Substitutions in a nanobody against coenzyme PQQ synthesis protein D

The target is bacterial coenzyme PQQ synthesis protein D.

Target sequence: MPIRKQGIFVQDIGRETLLYSARERVFHVLNATAKFIWELCDGEHSIEDIEQAVRDNFSMTREYDIAGDVQRTLKFFISKGLLEN

Starting nanobody, numbered sequentially along the chain: QVQLQESGGGLVQAGSSLRLACAATGSTSSIFFMGWYRQAPGKQRGMVAIISINGSTIYADSVKGRFTISRDNAKNTVYLQMNSLKPEDTATYYCHAAGLRYTGGGRTQYEYWGQGTQVTVSS

Predicted structure:
């Protein structure tokens, strides 16, 4: 179950969201779907729970790969050191 | 393009208070975070407190409950109120600003540092 690290600020700017890592002093920009996934990285949602929540809250075409997009987004968070181990 | 000017440091006895100020001038519209870092001799520079443009704050564990960061948006100034000072708080304190500038084709991150102000806490 993904868990956000402490010390990560969230700042909305227009339709985008900035994550700022105080430790690394680096910005990351999230779109609306990535922000939604980020908010569910609270240690209380499995990857499957996150996938279902995305399906329930976003209108997407039938050909859109929600599971793949969630996986890519979580891998992005991991690669940037934004999640707890 | 952004200059940070610290003030308010000095020599005080343990248990005393100090208030640091950092005024930002220049191209400040793209600054989203300001804060304070400190460095004692022989140590790495470490985060003390950070405040976002919307007022959210983070503190180092060693200063929670004793230090308070605040921001005056009209003056582009952040303050660090330091209460119950201890000898281990002795360091050069640096103001820091971080921002994101949107330009054609992308976004550029930037940061600025002040020159530092000395805080010395004697026992």
């Amino acid at each position: 179950m993904p868990i956000r690290k402490q010390g990560i600020f969230v700042q909305d700017i227009g339709r985008e969201t900035l994550l700022y890592s105080a430790r690394e002093r680096v910005f990351h920009v999230l779109n609306a779907t990535a922000k939604f996934i980020w908010e569910l990285c609270d240690g209380e949602h499995s990857i499957e729970d996150i996938e279902q929540a995305v399906r329930d809250n976003f209108s997407m075409t039938r050909e859109y790969d929600i599971a793949g997009d969630v996986q890519r987004t979580l891998k992005f968070f991991i690669s940037k050191g934004l999640l707890e181990n | 393009q952004v200059q940070l000017q610290e003030s308010g440091g000095g020599l005080v006895q343990a248990g005393s208070s100090l208030r640091l100020a950092c005024a930002a001038t220049g191209s400040t519209s793209s600054i989203f975070f300001m804060g304070w870092y400190r460095q004692a001799p022989g140590k790495q520079r470490g985060m003390v407190a950070i405040i976002s443009i919307n007022g959210s704050t983070i503190y180092a564990d060693s200063v929670k409950g004793r230090f308070t960061i605040s921001r005056d948006n009209a003056k582009n100034t952040v303050y660090l109120q330091m209460n119950s000072l201890k000898p281990e708080d002795t360091a050069t304190y640096y103001c820091h600003a971080a921002g994101l500038r949107y330009t054609g084709g992308g976004r550029t991150q930037y940061e600025y540092w002040g020159q530092g102000t000395q805080v010395t806490v004697s026992s």

All structures and binding effects here are computed predictions that experiments would have to confirm.

1. The first variant carries Phe32Leu in the binder's CDR1, where phenylalanine rests against target Ile13 and Leu18. Its predicted affinity stays about level with that of the starting design, which remains the current lead. Leucine meets target Phe27 instead, so one hydrophobic contact may be making up for the loss of others.

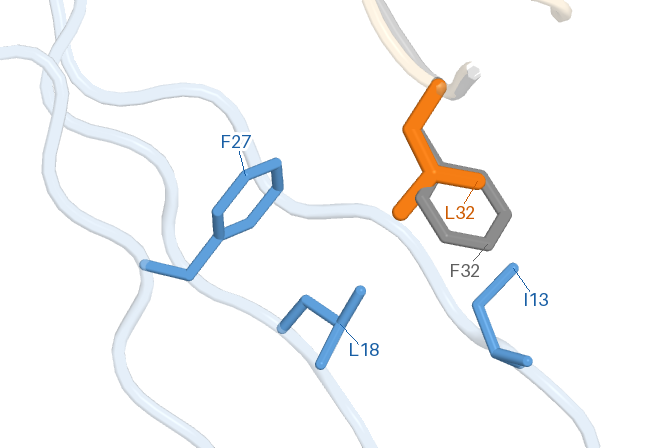
Phe32Leu beside target Ile13, Leu18 and Phe27, with the old side chain gray, the new one orange and target residues blue. Only one of the repeated predictions is pictured each time, with dashes for its possible hydrogen bonds; only those that persist from model to model count as bonds in the text.

2. Phe32Leu now comes with Arg107Gln in CDR3, where arginine forms a salt bridge with target Glu16 and lies against Val29. Should the binder carry both, its affinity is expected to fall, so neither is kept. Leu32 again moves to target Phe27, Gln107 only grazes Val29, and binder Ile50 loses target Ala22. Since Phe32Leu alone is neutral, the missing salt bridge is the likely cost.

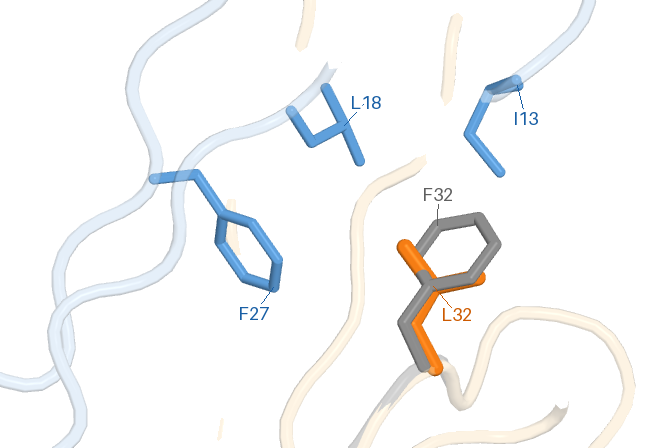
Phe32Leu with target Ile13, Leu18 and Phe27.

3. Phe33Ile changes a CDR1 residue touching target Phe9, Tyr20 and Phe27, while Leu100Val changes a CDR3 residue touching target Leu18 and Phe27. When introduced together, they improve predicted binding, and this variant becomes the current lead. Both smaller side chains keep their partners. Binder Tyr102 gains a hydrogen bond to target Glu16, while binder Tyr37 loses one to the backbone of target Ala22. Less bulk may let the loops settle differently, but neither substitution can be credited alone.

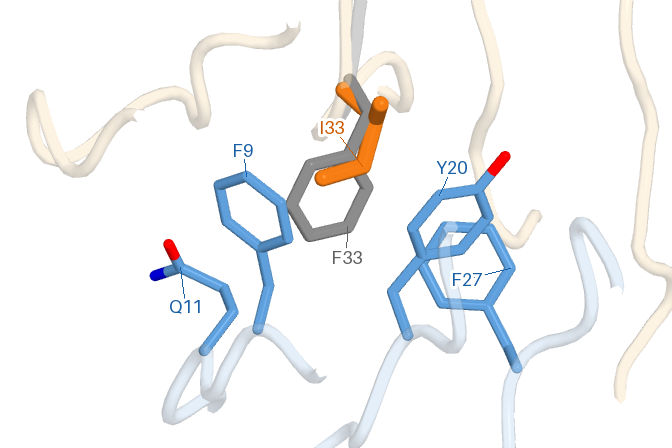
Phe33Ile with target Phe9, Gln11, Tyr20 and Phe27.

4. Ser52Thr adds a methyl group to a CDR2 residue lying against target Phe9. The variant's modelled affinity sinks below the current lead's, and serine stays. Threonine still touches Phe9, but binder Ile33 loses that ring and binder Ile58 loses target Gly7. The branched side chain may crowd this spot and displace its neighbors.

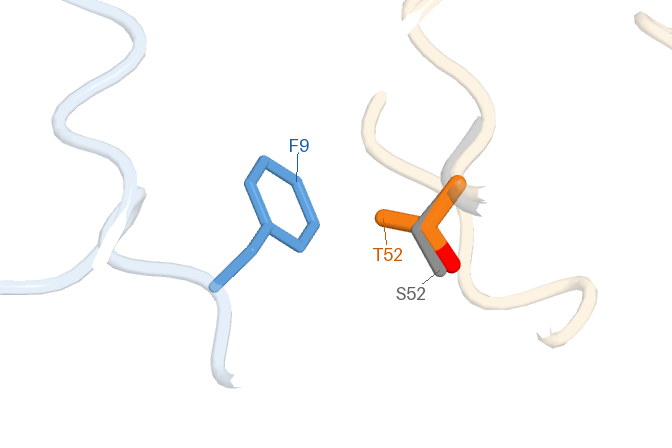
Ser52Thr with target Phe9.

5. Ile53Gln alters a CDR2 residue that just brushes target Gln11. With it comes Gln109Val in CDR3, where glutamine lies against target Phe27 and hydrogen-bonds to its backbone. Should the binder carry this pair, its computed affinity will fall sharply, so the pair is dropped. Gln53 remains peripheral, while Val109 touches Phe27 without the hydrogen bond. Binder Ile33 and Val100 also lose Phe27, although contacts appear elsewhere, including the backbone bond from binder Tyr37. Losing the polar anchor at 109 is a plausible cause, though it is not tested alone.

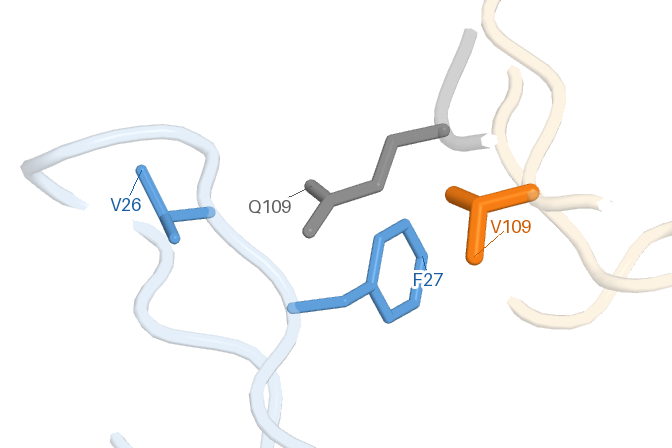
Gln109Val with target Val26 and Phe27.

6. Ile58Asp puts a negative charge in CDR2, where isoleucine contacts target Gly7 and Phe9. When introduced into this binder, it has little effect on predicted binding and is not carried forward. Aspartate keeps Phe9 but not Gly7, and binder Asn54 gains a hydrogen bond to the backbone of target Val10. That bond may offset the reduced packing.

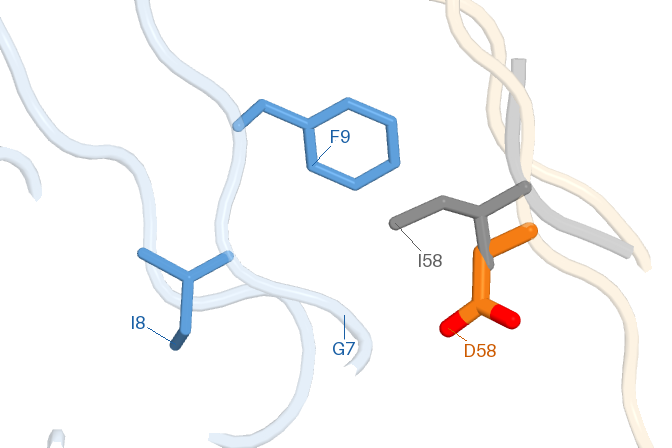
Ile58Asp with target Gly7, Ile8 and Phe9.

7. Ile33Phe, Ala98Trp and Val100Arg enlarge residues surrounding target Phe27. Binder Ile33 also touches target Phe9 and Tyr20, while in CDR3 Ala98 touches target Tyr20 and Val100 target Leu18. The variant's predicted affinity sinks far below the current lead's, and it is discarded. No reliable bound arrangement emerges, so its contacts cannot be read. The starting design accommodates Phe33, which casts suspicion on tryptophan's bulk or arginine's charge in this hydrophobic patch.

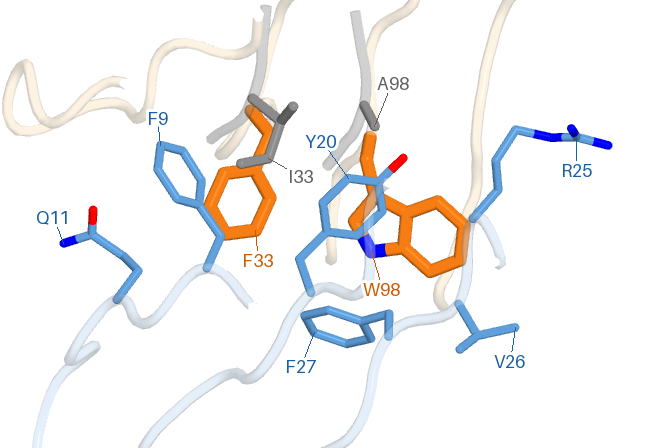
Ile33Phe and Ala98Trp with target Phe9, Gln11, Tyr20, Arg25, Val26 and Phe27.

8. Glu111Phe replaces the CDR3 glutamate that forms a salt bridge with target Arg25. Should the binder carry it, affinity is predicted to fall steeply, so glutamate stays. The variant cannot be placed on the target with confidence. Phenylalanine removes the complementary charge and adds bulk, and either could unsettle the interface around Arg25.

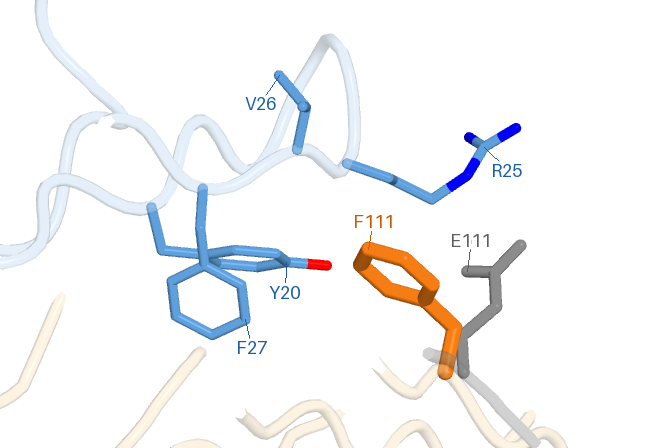
Glu111Phe with target Tyr20, Arg25, Val26 and Phe27.

9. Phe32Lys replaces a ring that, in the current lead, contacts target Gln11, Ile13, Leu18 and Phe27. When introduced into this binder, it severely impairs modelled binding and is not kept. Lysine retains only Phe27. It probably gives up useful packing while bringing a charge to a largely nonpolar surface.

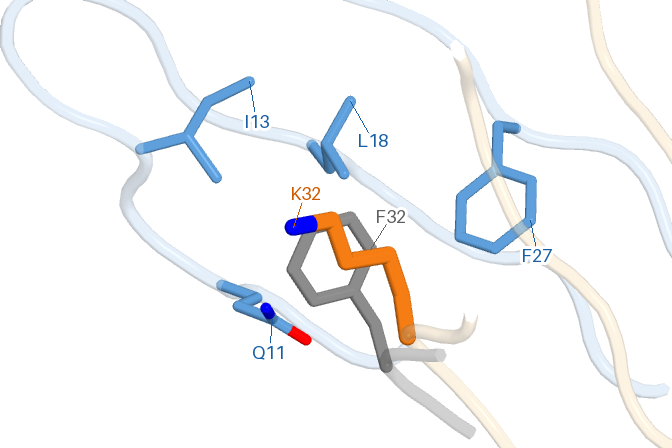
Phe32Lys with target Gln11, Ile13, Leu18 and Phe27.

10. Phe32Thr removes the same ring, and Asn54Gln lengthens a CDR2 residue that skims target Val10 and Gln11. This variant's computed affinity drops far below the current lead's, and both are set aside. Thr32 hydrogen-bonds to target Gln11 and touches Ile13, but loses Leu18 and Phe27, while Gln54 stays marginal. Binder Ile33 and Tyr102 add contacts with target Gln11 and Glu16, respectively. These gains apparently cannot replace hydrophobic coverage at 32, although Asn54Gln may also contribute.

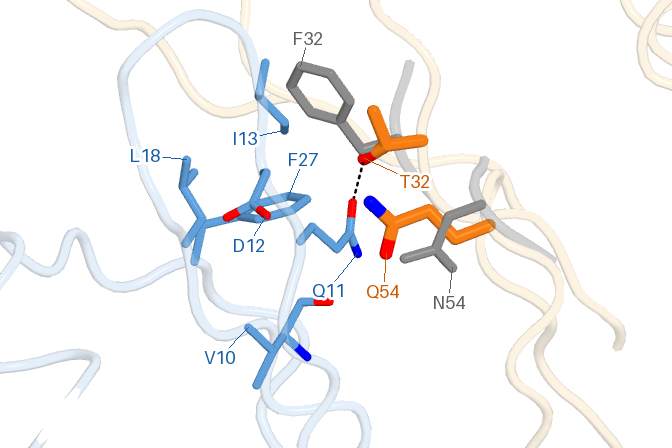
Phe32Thr and Asn54Gln with target Val10, Gln11, Asp12, Ile13, Leu18 and Phe27.

11. Val100Tyr, Tyr102His and Gln109Val all lie in CDR3. Val100 touches target Leu18 and Phe27, Tyr102 touches target Ile13 and hydrogen-bonds to Glu16, and Gln109 bonds to the backbone of target Phe27. When introduced together, the substitutions greatly impair predicted binding, and none is kept. Tyr100 shifts to target Ile13 and Leu18, His102 finds no lasting partner, and Val109 lies against target Leu18 and Phe27. Binder Phe32 also loses target Ile13, and binder Ile50 loses target Ala22. The missing hydrogen bonds may explain much of the decline, but the individual effects cannot be separated.

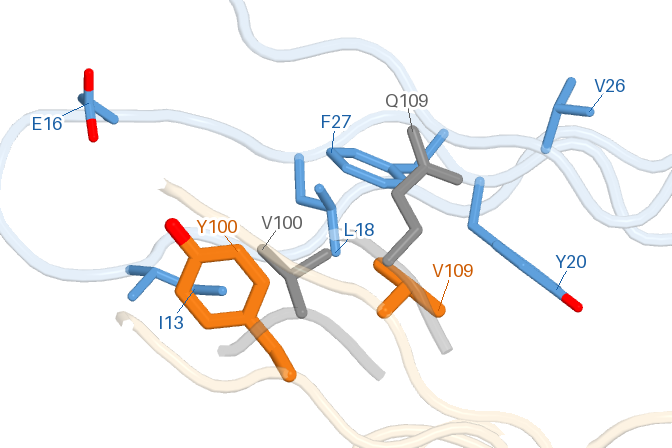
Val100Tyr and Gln109Val with target Ile13, Glu16, Leu18, Tyr20, Val26 and Phe27.

12. Tyr102Trp enlarges the CDR3 aromatic residue that contacts target Ile13 and Glu16. The variant's predicted affinity stays level with the current lead's, so tyrosine remains. Tryptophan, also a hydrogen-bond donor, preserves both interactions and reaches target Leu18. Binder His96 and Trp113 meanwhile lose target Arg25, which may cancel the gain.

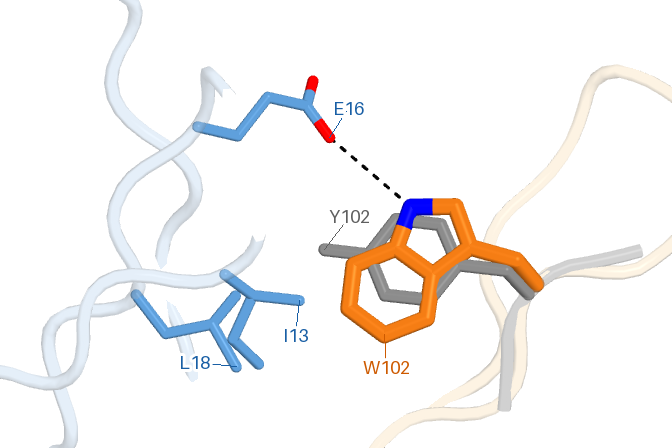
Tyr102Trp with target Ile13, Glu16 and Leu18.

13. Gly99His adds a side chain at a CDR3 position in only faint contact with target Phe27. Should the binder carry it, affinity is expected to hold steady, and the current lead is unchanged. Histidine is just as loosely engaged. Binder Phe32 trades target Ile13 and Leu18 for Phe9 and Tyr20, and binder Ile33 loses target Phe27, suggesting rearrangement without net benefit.

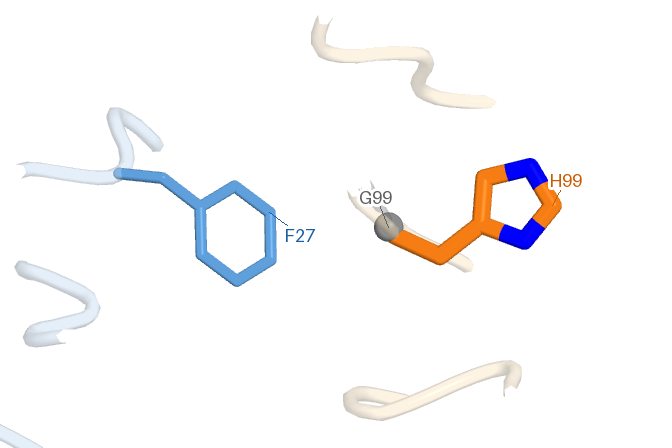
Gly99His with target Phe27.

14. Ile58Tyr places an aromatic ring at the CDR2 position touching target Gly7 and Phe9. When introduced into this binder, it improves computed binding, making this variant the current lead. Tyrosine keeps both contacts and extends to target Gln6. Its longer, flat side chain probably covers more of this target loop than isoleucine or aspartate can.

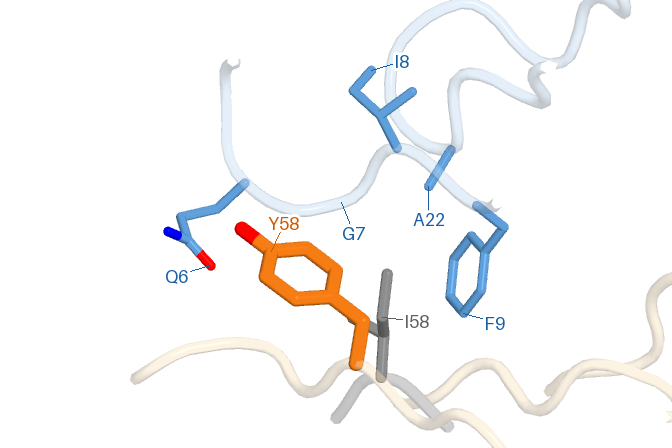
Ile58Tyr with target Gln6, Gly7, Ile8, Phe9 and Ala22.

15. Phe32Leu and Ile33Phe in CDR1 join Ile50Val in CDR2. Beforehand, Phe32 touches target Gln11, Ile13, Leu18 and Phe27; Ile33 touches target Phe9, Tyr20 and Phe27; and Ile50 touches target Phe9 and Ala22. The variant's predicted affinity rises above the current lead's, and all three are carried forward. Leu32 gives up only Leu18, Phe33 adds Gln11, and Val50 keeps its partners. In the binder's framework, Tyr37 regains its bond to the backbone of target Ala22, which Met47 now also contacts. Smaller residues at 32 and 50 may make room for the ring at 33, but the gain can only be assigned to the combination.

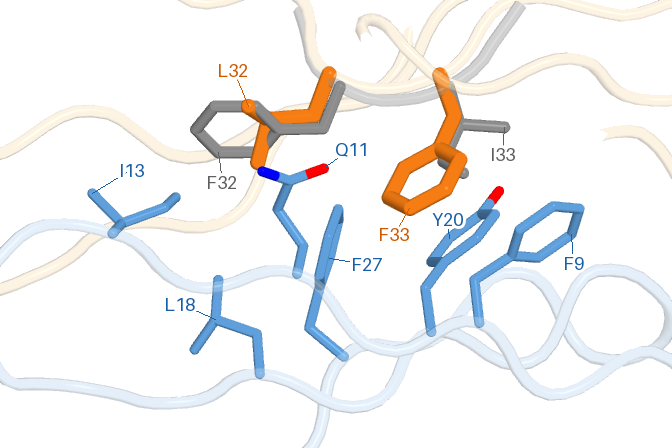
Phe32Leu and Ile33Phe with target Phe9, Gln11, Ile13, Leu18, Tyr20 and Phe27.

16. Val50Ile and Tyr58Ile restore starting residues in CDR2, where valine contacts target Phe9 and Ala22, and tyrosine contacts target Gln6, Gly7 and Phe9. Should the binder carry both, its modelled affinity will fall, so the current lead stands. Ile58 no longer reaches Gln6, and both Ile50 and binder Met47 lose Ala22. This agrees with the benefit of Tyr58 in variant 14 and hints, without isolating it, that valine fits better at 50.

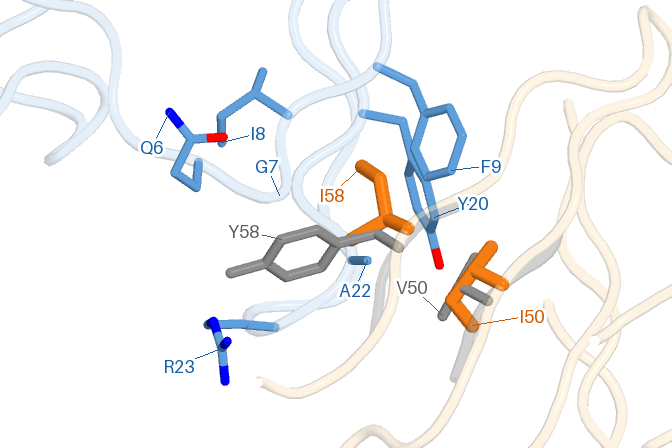
Tyr58Ile and Val50Ile with target Gln6, Gly7, Ile8, Phe9, Tyr20, Ala22 and Arg23.

17. Leu32Lys changes the CDR1 contact with target Gln11, Ile13 and Phe27, while Ser52Ala and Ser56Arg replace CDR2 serines resting on target Phe9. When introduced together, they impair predicted binding and are not kept. Ala52 and Arg56 still touch Phe9, but Lys32 holds only Ile13. Lysine is the likeliest cause given variant 9, though the serine substitutions may share the cost.

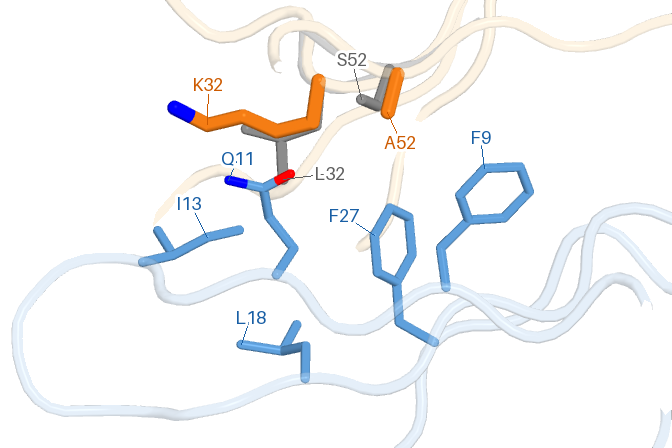
Leu32Lys and Ser52Ala with target Phe9, Gln11, Ile13, Leu18 and Phe27.

The best design overall is variant 15, with a confidently modelled interface and predicted binding far better than the starting nanobody's. It carries Phe32Leu, Ile50Val, Ile58Tyr and Leu100Val, with position 33 back at phenylalanine.

Final sequence: QVQLQESGGGLVQAGSSLRLACAATGSTSSILFMGWYRQAPGKQRGMVAVISINGSTYYADSVKGRFTISRDNAKNTVYLQMNSLKPEDTATYYCHAAGVRYTGGGRTQYEYWGQGTQVTVSS

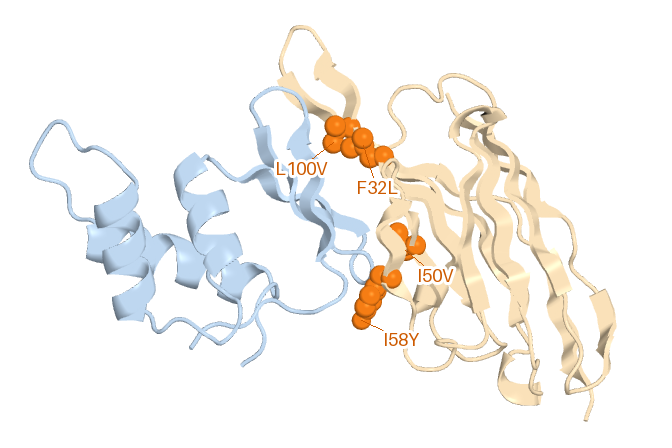
The final complex, with the target pale blue, the binder pale orange and side chains that differ from the start as orange spheres.

Against this target, the predictions favor well-fitted hydrophobic side chains over the strand surface formed by Phe9, Ile13, Leu18, Tyr20 and Phe27. Binder position 32 suits leucine or phenylalanine, and 33 suits phenylalanine or isoleucine, apparently depending on its neighbors. The best combination surrounds these with compact Val50, Ser52, Ala98 and Val100. Tyrosine at 58, reaching target Gln6, is the one gain traced to a single substitution.

The predictions also favor keeping the polar partners around that surface: binder Glu111 for target Arg25, binder Arg107 for target Glu16, and tyrosine or tryptophan at 102 to donate a hydrogen bond to the same glutamate. Binder Gln109 bonds to the target backbone at Phe27 in every lead, whereas the bond from binder Tyr37 to target Ala22 appears dispensable.

They disfavor lysine at 32, threonine at 52 and phenylalanine at 111. Combined substitutions also argue, less directly, against threonine at 32, bulky or charged residues at 98 and 100, and removing the salt bridge at 107 or the hydrogen bonds at 102 and 109.